Scientist: How does a small protein grip a surface made largely of loops, where prolines and threonines offer shallow patches and backbone groups need partners to replace water? That is the problem at this site on AoxD, from Oxalobacteraceae.

The target sequence is MKYAIAICIFSLSFSASAAADANKAKGIAVKSACMACHGTNNKIVGPGFNEIANKYKGNKTAVSTLVKKIKVGGSGVWGTTPMPPNNLSEADAKLVVEWILAGAK

The starting design, a 67-residue minibinder, is SSDALERQIRFHYRLLRDLRIYLNQKKGKGPKGPPPPMVADMTPEEAERAFRGAQRALQILLAKRAQ

The predicted pose of the binder on its target:
């Protein structure tokens, strides 16, 4: 088939670094109790991760906004139940936020 | 820091307390009056899920403190 090589070359542009970052982010989320309060697709205490991703789709300041939310905490965007501050480093919080915005897979 | 961890632990104890009050009120067992403000906007189904989630979060946080 004349087109198979071009498709394979395009698919190889996926970065191994992106997959490693996603696995690290998932591990941080598990250790930090994120999944206890956030379902992938459903509210538990706070909104589901994909609800968050959909709300911030196309928002150029989403990463900085959500990293601040993790570190400072707050309420009002999703309801009256606050999210308490978390002691994640800025780098670890950024990994988690990027993972959520990419679909939490 | 231990201050951030202790604040998270205290928050989850308070959340569990308020959810228990809310859920008892929905069963006709709790004090009369408005539900606790922190959980007042929840449906009963959301509050049941939140209770289980808060318990699991607290268990994880207590395990972290013990390390």
């Amino acid at each position: 088939m004349k087109y198979a090589i071009a498709i394979c070359i395009f698919s190889l542009s996926f970065s191994a670094s992106a997959a490693a970052d996603a696995n690290k982010a998932k591990g941080i989320a598990v250790k930090s109790a994120c999944m206890a309060c956030h379902g992938t697709n459903n509210k538990i205490v706070g909104p589901g991760f994909n609800e968050i991703a959909n709300k911030y789709k196309g928002n150029k300041t989403a990463v900085s906004t959500l990293v601040k939310k993790i570190k400072v905490g707050g309420s009002g965007v999703w309801g009256t139940t606050p999210m308490p501050p978390n002691n994640l480093s800025e780098a670890d919080a950024k990994l988690v936020v990027e993972w959520i915005l990419a679909g939490a897979k | 820091s231990s201050d951030a961890l202790e604040r998270q632990i205290r928050f989850h104890y308070r959340l569990l307390r308020d959810l228990r009050i809310y859920l008892n009120q929905k069963k006709g067992k709790g004090p009369k009056g408005p539900p606790p403000p922190m959980v007042a906007d929840m449906t009963p189904e959301e509050a049941e899920r939140a209770f289980r989630g808060a318990q699991r979060a607290l268990q994880i946080l207590l395990a972290k403190r013990a390390q």

Colleague: The binder meets it with two helices and the loop between them. All the structures and changes in binding we discuss come from computation, not measurement.

Scientist: The first trial changes methionine 38 to phenylalanine and valine 39 to alanine, both in the binder's loop. What happens?

Colleague: Predicted affinity decreases, and the pose becomes uncertain. Met38 normally lies against the target's Thr81 and Pro82, while its backbone hydrogen-bonds to Thr80 and Thr81. Val39 only grazes Thr81. A rigid ring may fit less well than flexible methionine, but the two effects cannot be separated.

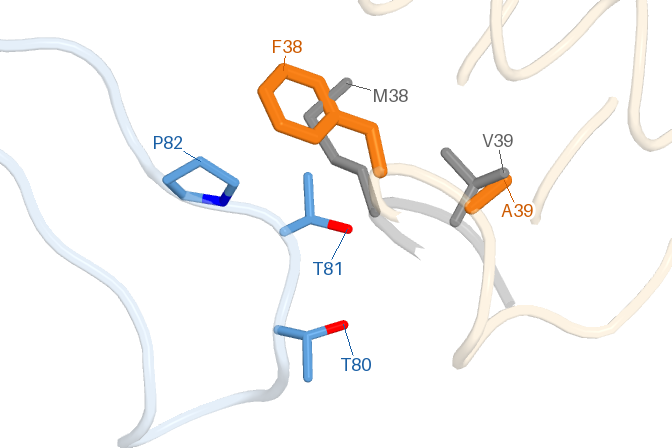
Methionine 38 to phenylalanine and valine 39 to alanine near Thr80, Thr81 and Pro82, with old side chains gray, new ones orange and target residues blue. Only one of the repeated predictions is pictured each time, with dashes for its possible hydrogen bonds; the description keeps to bonds found in a majority of the models.

Scientist: What about methionine 38 to proline, with arginine 56 to alanine in the second helix?

Colleague: Again predicted affinity falls, with no reliable pose. Proline lacks a backbone amide hydrogen and restricts the chain, which could disturb the bonds to the target's threonines. Arg56, which just brushes the target's Ala36, may also contribute.

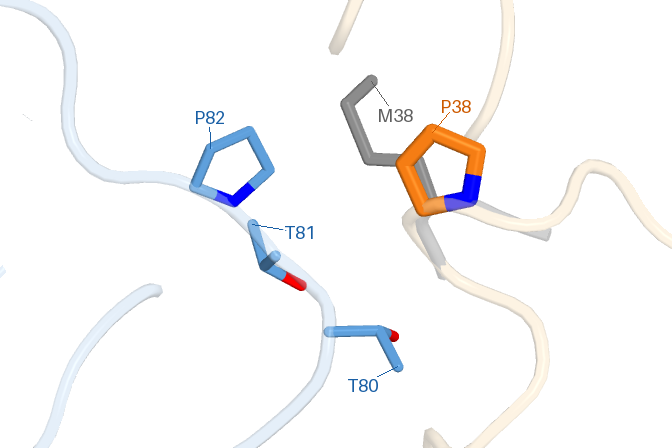
Methionine 38 to proline beside the target's Thr80, Thr81 and Pro82.

Scientist: And alanine 50 to valine alone, in the second helix?

Colleague: That brings a large decrease in predicted affinity, and no dependable placement. Ala50 rests against the target's Val45. Its methyl group probably fills the available room, and branched valine also suits a helix less well.

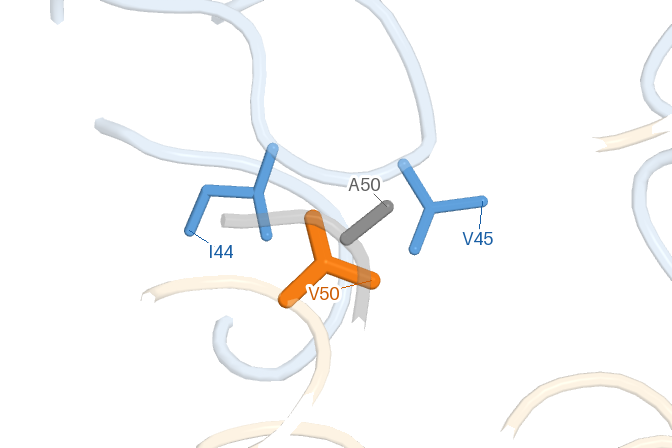
Alanine 50 to valine beside the target's Ile44 and Val45.

Scientist: Suppose we change glutamine 8 to isoleucine in the first helix and isoleucine 60 to arginine in the second?

Colleague: Predicted affinity drops sharply, leaving the pose in doubt. Gln8 sits against the target's Pro84, and Ile60 against its Ala33. One replacement removes a polar tip and the other brings charge to a nonpolar contact; either could be responsible.

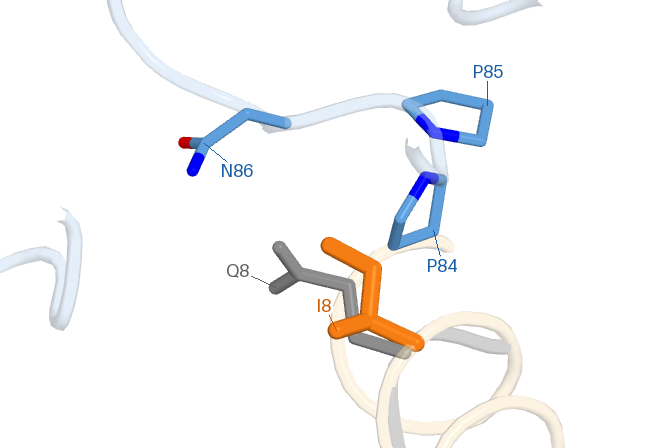
Glutamine 8 to isoleucine, overlaid on the earlier pose, near the target's Pro84, Pro85 and Asn86.

Scientist: How does glutamine 8 to arginine fare?

Colleague: Predicted affinity increases, making this the best design so far. In place of glutamine's contact with Pro84, Arg8 lies along the target's Asn86 and hydrogen-bonds to the backbone of its Ser32. A longer hydrogen-bond donor seems suited to spanning these two stretches. The binder's Lys64 also gains a bond to the backbone of the target's Lys31.

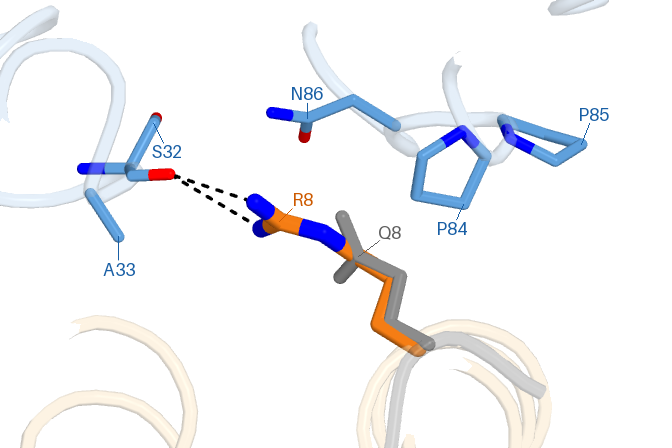
Glutamine 8 to arginine among the target's Ser32, Ala33, Pro84, Pro85 and Asn86.

Scientist: Keeping Arg8, what follows from aspartate 41 to glutamine in the loop and arginine 49 to aspartate in the second helix?

Colleague: A steep fall in predicted affinity, without a trustworthy pose. Asp41 nestles against the target's Thr80, hydrogen-bonding to its side chain and backbone, while Arg49 bonds to the backbone of its Lys43. Glutamine may be too long for the first arrangement, and aspartate cannot donate a bond as arginine does.

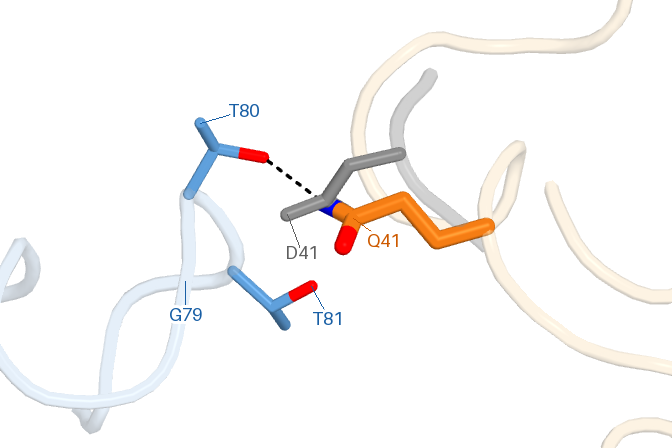
Aspartate 41 to glutamine beside the target's Gly79, Thr80 and Thr81.

Scientist: Take serine 1 to asparagine at the binder's tip, and phenylalanine 11 to leucine in the first helix.

Colleague: Predicted affinity is far lower, and the pose is unclear. Ser1 hardly reaches the target's Asn87, whereas Phe11 covers its Pro82 and Pro84. Aromatic faces pair well with proline rings, so losing that face is a plausible cause, though it is not isolated here.

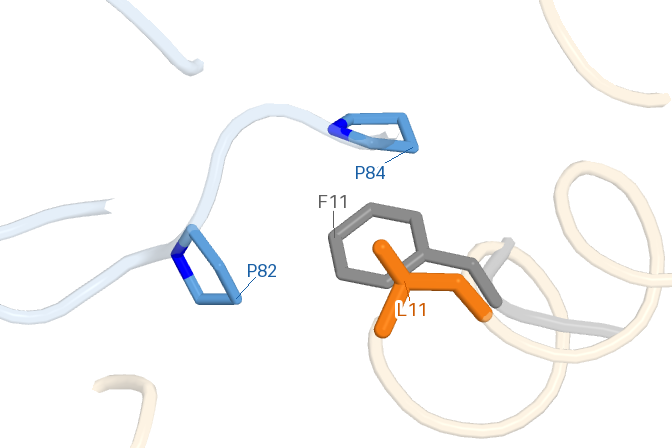
Phenylalanine 11 to leucine beside the target's Pro82 and Pro84.

Scientist: And phenylalanine 11 to glutamine, together with alanine 50 to valine?

Colleague: Predicted affinity decreases greatly, and the placement is unreliable. Polar glutamine should cover the target's prolines poorly, but valine 50 is already costly alone, so this trial says little about position 11.

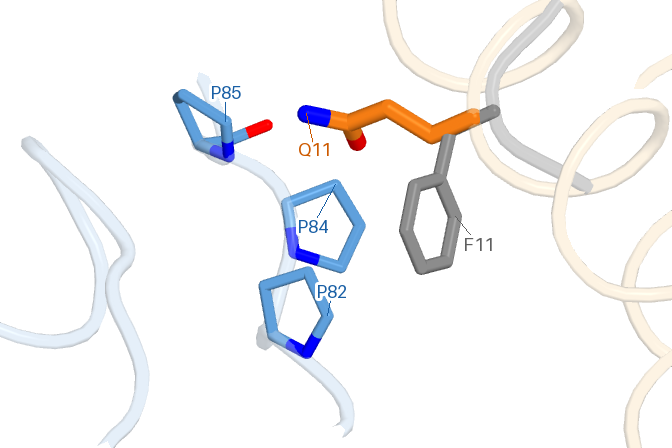
Phenylalanine 11 to glutamine, overlaid on the earlier pose, near the target's Pro82, Pro84 and Pro85.

Scientist: What does arginine 8 to glutamate do, paired with valine 39 to threonine?

Colleague: It lowers predicted affinity substantially, with no convincing pose. Glutamate is shorter and oppositely charged, and cannot donate Arg8's bond to the target's Ser32 backbone. Val39 only skims the target's Thr80 and Thr81, although an effect on the binder's loop remains possible.

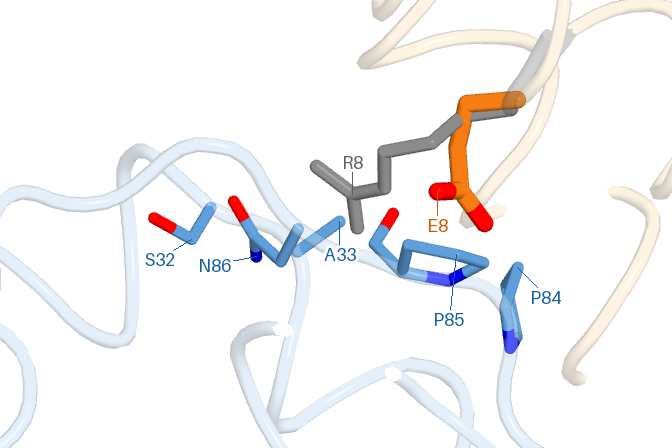
Arginine 8 to glutamate, overlaid on the earlier pose, near the target's Ser32, Ala33, Pro84, Pro85 and Asn86.

Scientist: How about aspartate 41 to alanine with isoleucine 60 to arginine?

Colleague: The decrease in predicted affinity is large, and the pose doubtful. Alanine has no carboxylate to bond with the target's Thr80, and arginine again replaces the nonpolar partner of its Ala33. Their shares are unknown.

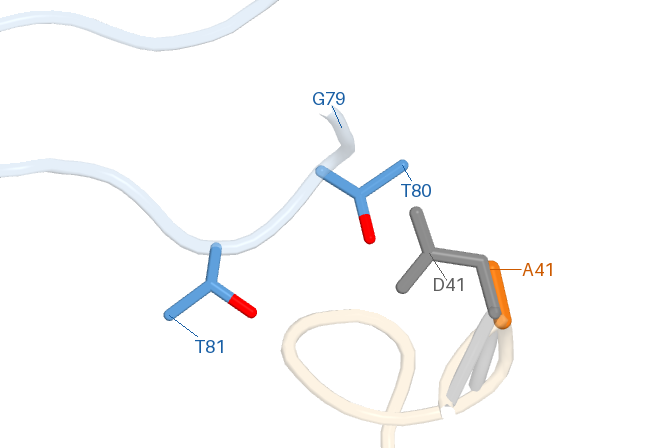
Aspartate 41 to alanine, overlaid on the earlier pose, near the target's Gly79, Thr80 and Thr81.

Scientist: And phenylalanine 11 to arginine by itself?

Colleague: Predicted affinity plunges, and no pose is secure. This time position 11 alone accounts for it. A flexible, charged chain apparently cannot substitute for a ring over the target's Pro82 and Pro84, which fits the leucine and glutamine trials too.

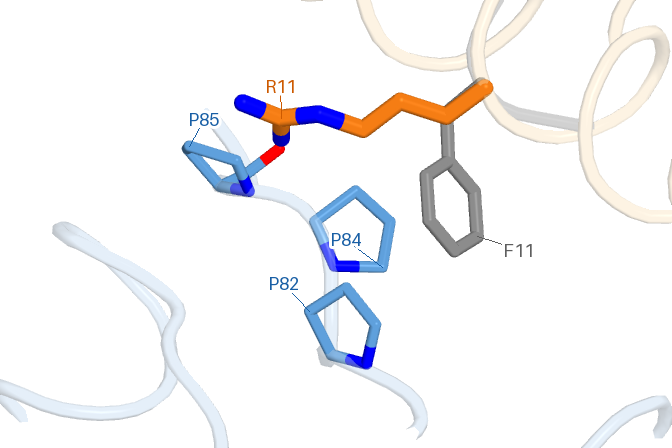
Phenylalanine 11 to arginine, overlaid on the earlier pose, near the target's Pro82, Pro84 and Pro85.

Scientist: What of leucine 15 to valine in the first helix, with isoleucine 60 to serine?

Colleague: Together they greatly reduce predicted affinity and leave the pose unresolved. Leu15 meets the target's Val45, and Ile60 its Ala33. Both replacements are smaller, so they may leave gaps at these nonpolar contacts.

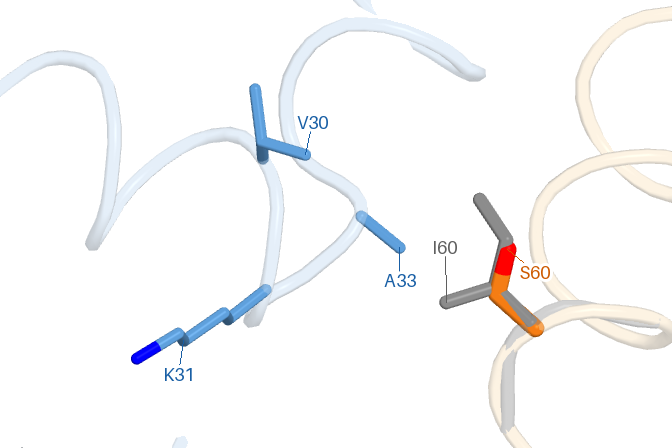
Isoleucine 60 to serine, overlaid on the earlier pose, near the target's Val30, Lys31 and Ala33.

Scientist: Consider alanine 4 to isoleucine in the first helix, and alanine 63 to aspartate in the second.

Colleague: Predicted affinity rises, and both enter the best design so far. Ala4 touches only the target's Asn87, but Ile4 covers Asn86 as well, and the backbone of the binder's Ser1 gains a hydrogen bond to Asn87. The added surface may help. Position 63 has no lasting target contact before or after, so contacts cannot explain any part it plays.

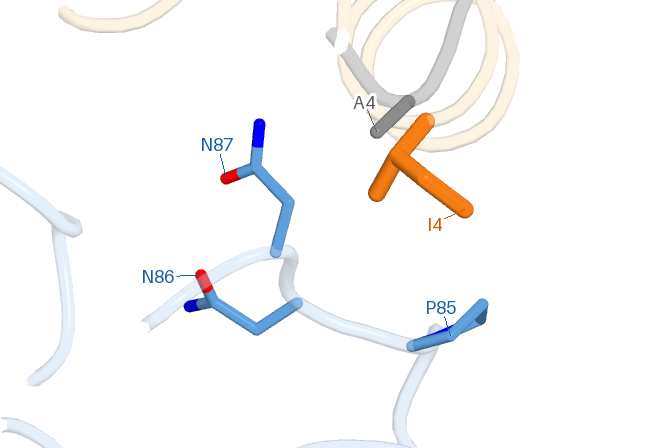
Alanine 4 to isoleucine beside the target's Pro85, Asn86 and Asn87.

Scientist: From there, what about histidine 12 to phenylalanine in the first helix, and methionine 42 to tyrosine in the loop?

Colleague: The pair increases predicted affinity and is carried forward. Phe12 settles against the target's Cys37 and Pro84, which histidine scarcely reaches. Met42 contacts just the target's Thr81; Tyr42 lies against Lys43 too, and hydrogen-bonds to Thr81 and the Val45 backbone. Both rings plausibly fill space better, with tyrosine also supplying a hydroxyl, but neither earns the credit alone.

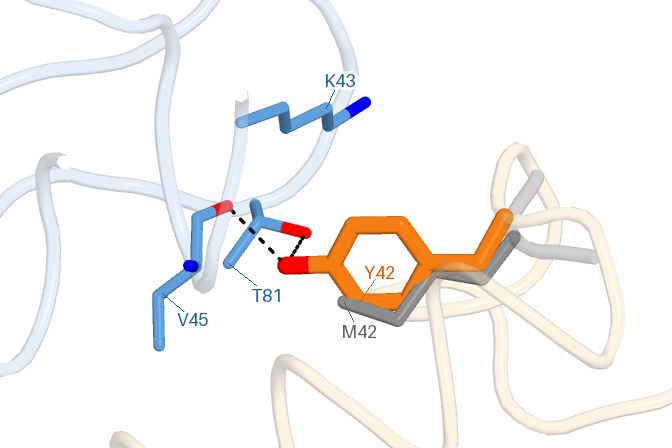
Methionine 42 to tyrosine among the target's Lys43, Val45 and Thr81.

Scientist: How do arginine 7 to lysine in the first helix and glutamate 46 to leucine in the second compare with that design?

Colleague: Predicted affinity goes down. Leu46 still touches the target's Lys43 but cannot form glutamate's salt bridge, and Lys7 loses arginine's faint contact with the target's Pro85. The binder's Tyr42 also loses its contact with Lys43 and its bond to Val45. The salt bridge may hold the lysine in place for its neighbour, though this pair cannot prove it.

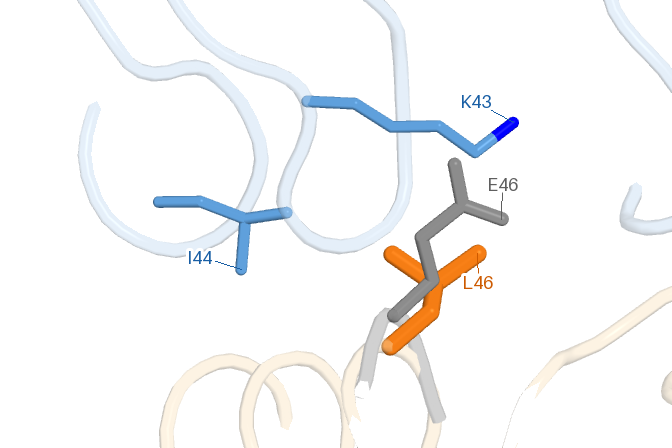
Glutamate 46 to leucine beside the target's Lys43 and Ile44.

Scientist: And tyrosine 42 to leucine alone?

Colleague: There is a large loss of predicted affinity. Leucine keeps only a glancing contact with the target's Lys43, giving up the packing on Thr81 and both hydrogen bonds. Being nonpolar is apparently insufficient here; tyrosine's reach and hydroxyl seem to matter.

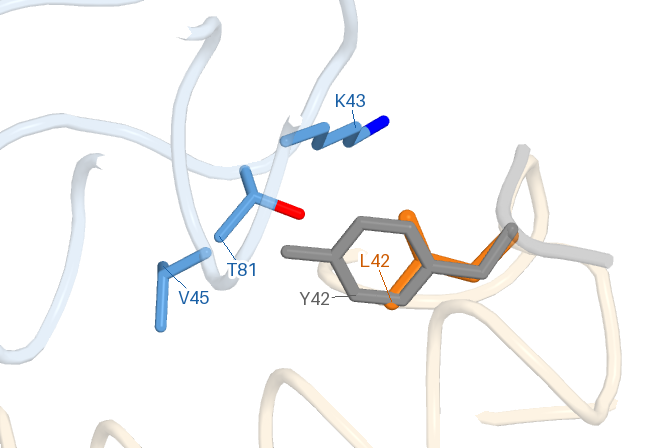
Tyrosine 42 to leucine among the target's Lys43, Val45 and Thr81.

Scientist: What comes of isoleucine 4 to leucine with alanine 50 to isoleucine?

Colleague: Predicted affinity declines steeply, and the pose is uncertain. Leucine could fit the target's Asn86 and Asn87 differently, while isoleucine 50 probably crowds its Val45. That would agree with the valine result, though the replacements are not separated.

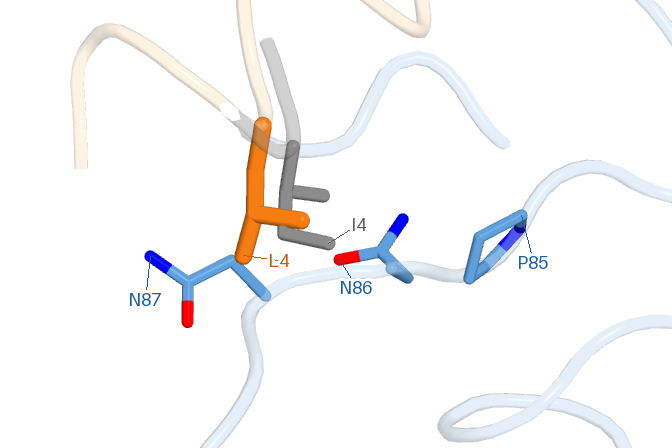
Isoleucine 4 to leucine beside the target's Pro85, Asn86 and Asn87.

Scientist: Which design is best overall?

Colleague: The one carrying Ile4, Arg8, Phe12, Tyr42 and Asp63. Its predicted affinity is far above the starting design's, and its interface is modelled with confidence.

Its sequence is SSDILERRIRFFYRLLRDLRIYLNQKKGKGPKGPPPPMVADYTPEEAERAFRGAQRALQILLDKRAQ

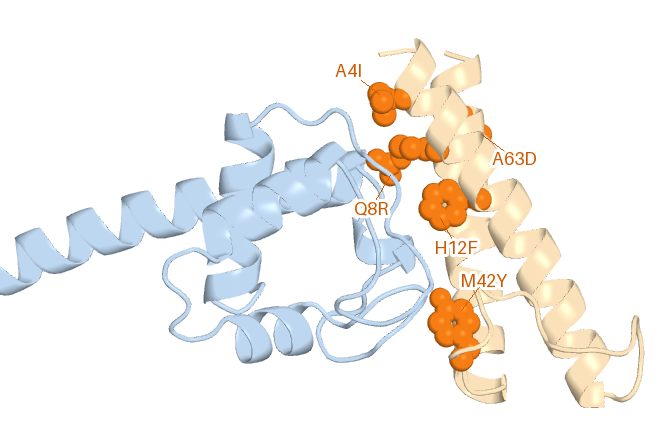
The final complex, with the target pale blue, the binder pale orange and side chains that differ from the start as orange spheres.

Scientist: So what does this target want from a binder?

Colleague: The predictions favor aromatic rings at binder positions 11 and 12 over the target's prolines and Cys37, a long hydrogen-bond donor at 8 reaching its Ser32 backbone, and tyrosine at 42 linking its Lys43, Val45 and Thr81. Position 50 should stay small. Single replacements support the choices at 8, 11, 42 and 50 most directly.

With less certainty, they favor nonpolar packing from the binder's Ile4, Leu15, Met38 and Ile60, an undisturbed backbone at 37 and 38, Asp41 for the target's Thr80, and Glu46 and Arg49 for its Lys43. Lys64 adds a bond to the target's Lys31 backbone. They argue against branched bulk at 50, losing the rings at 11 or 42, negative charge at 8, and polar side chains at 60.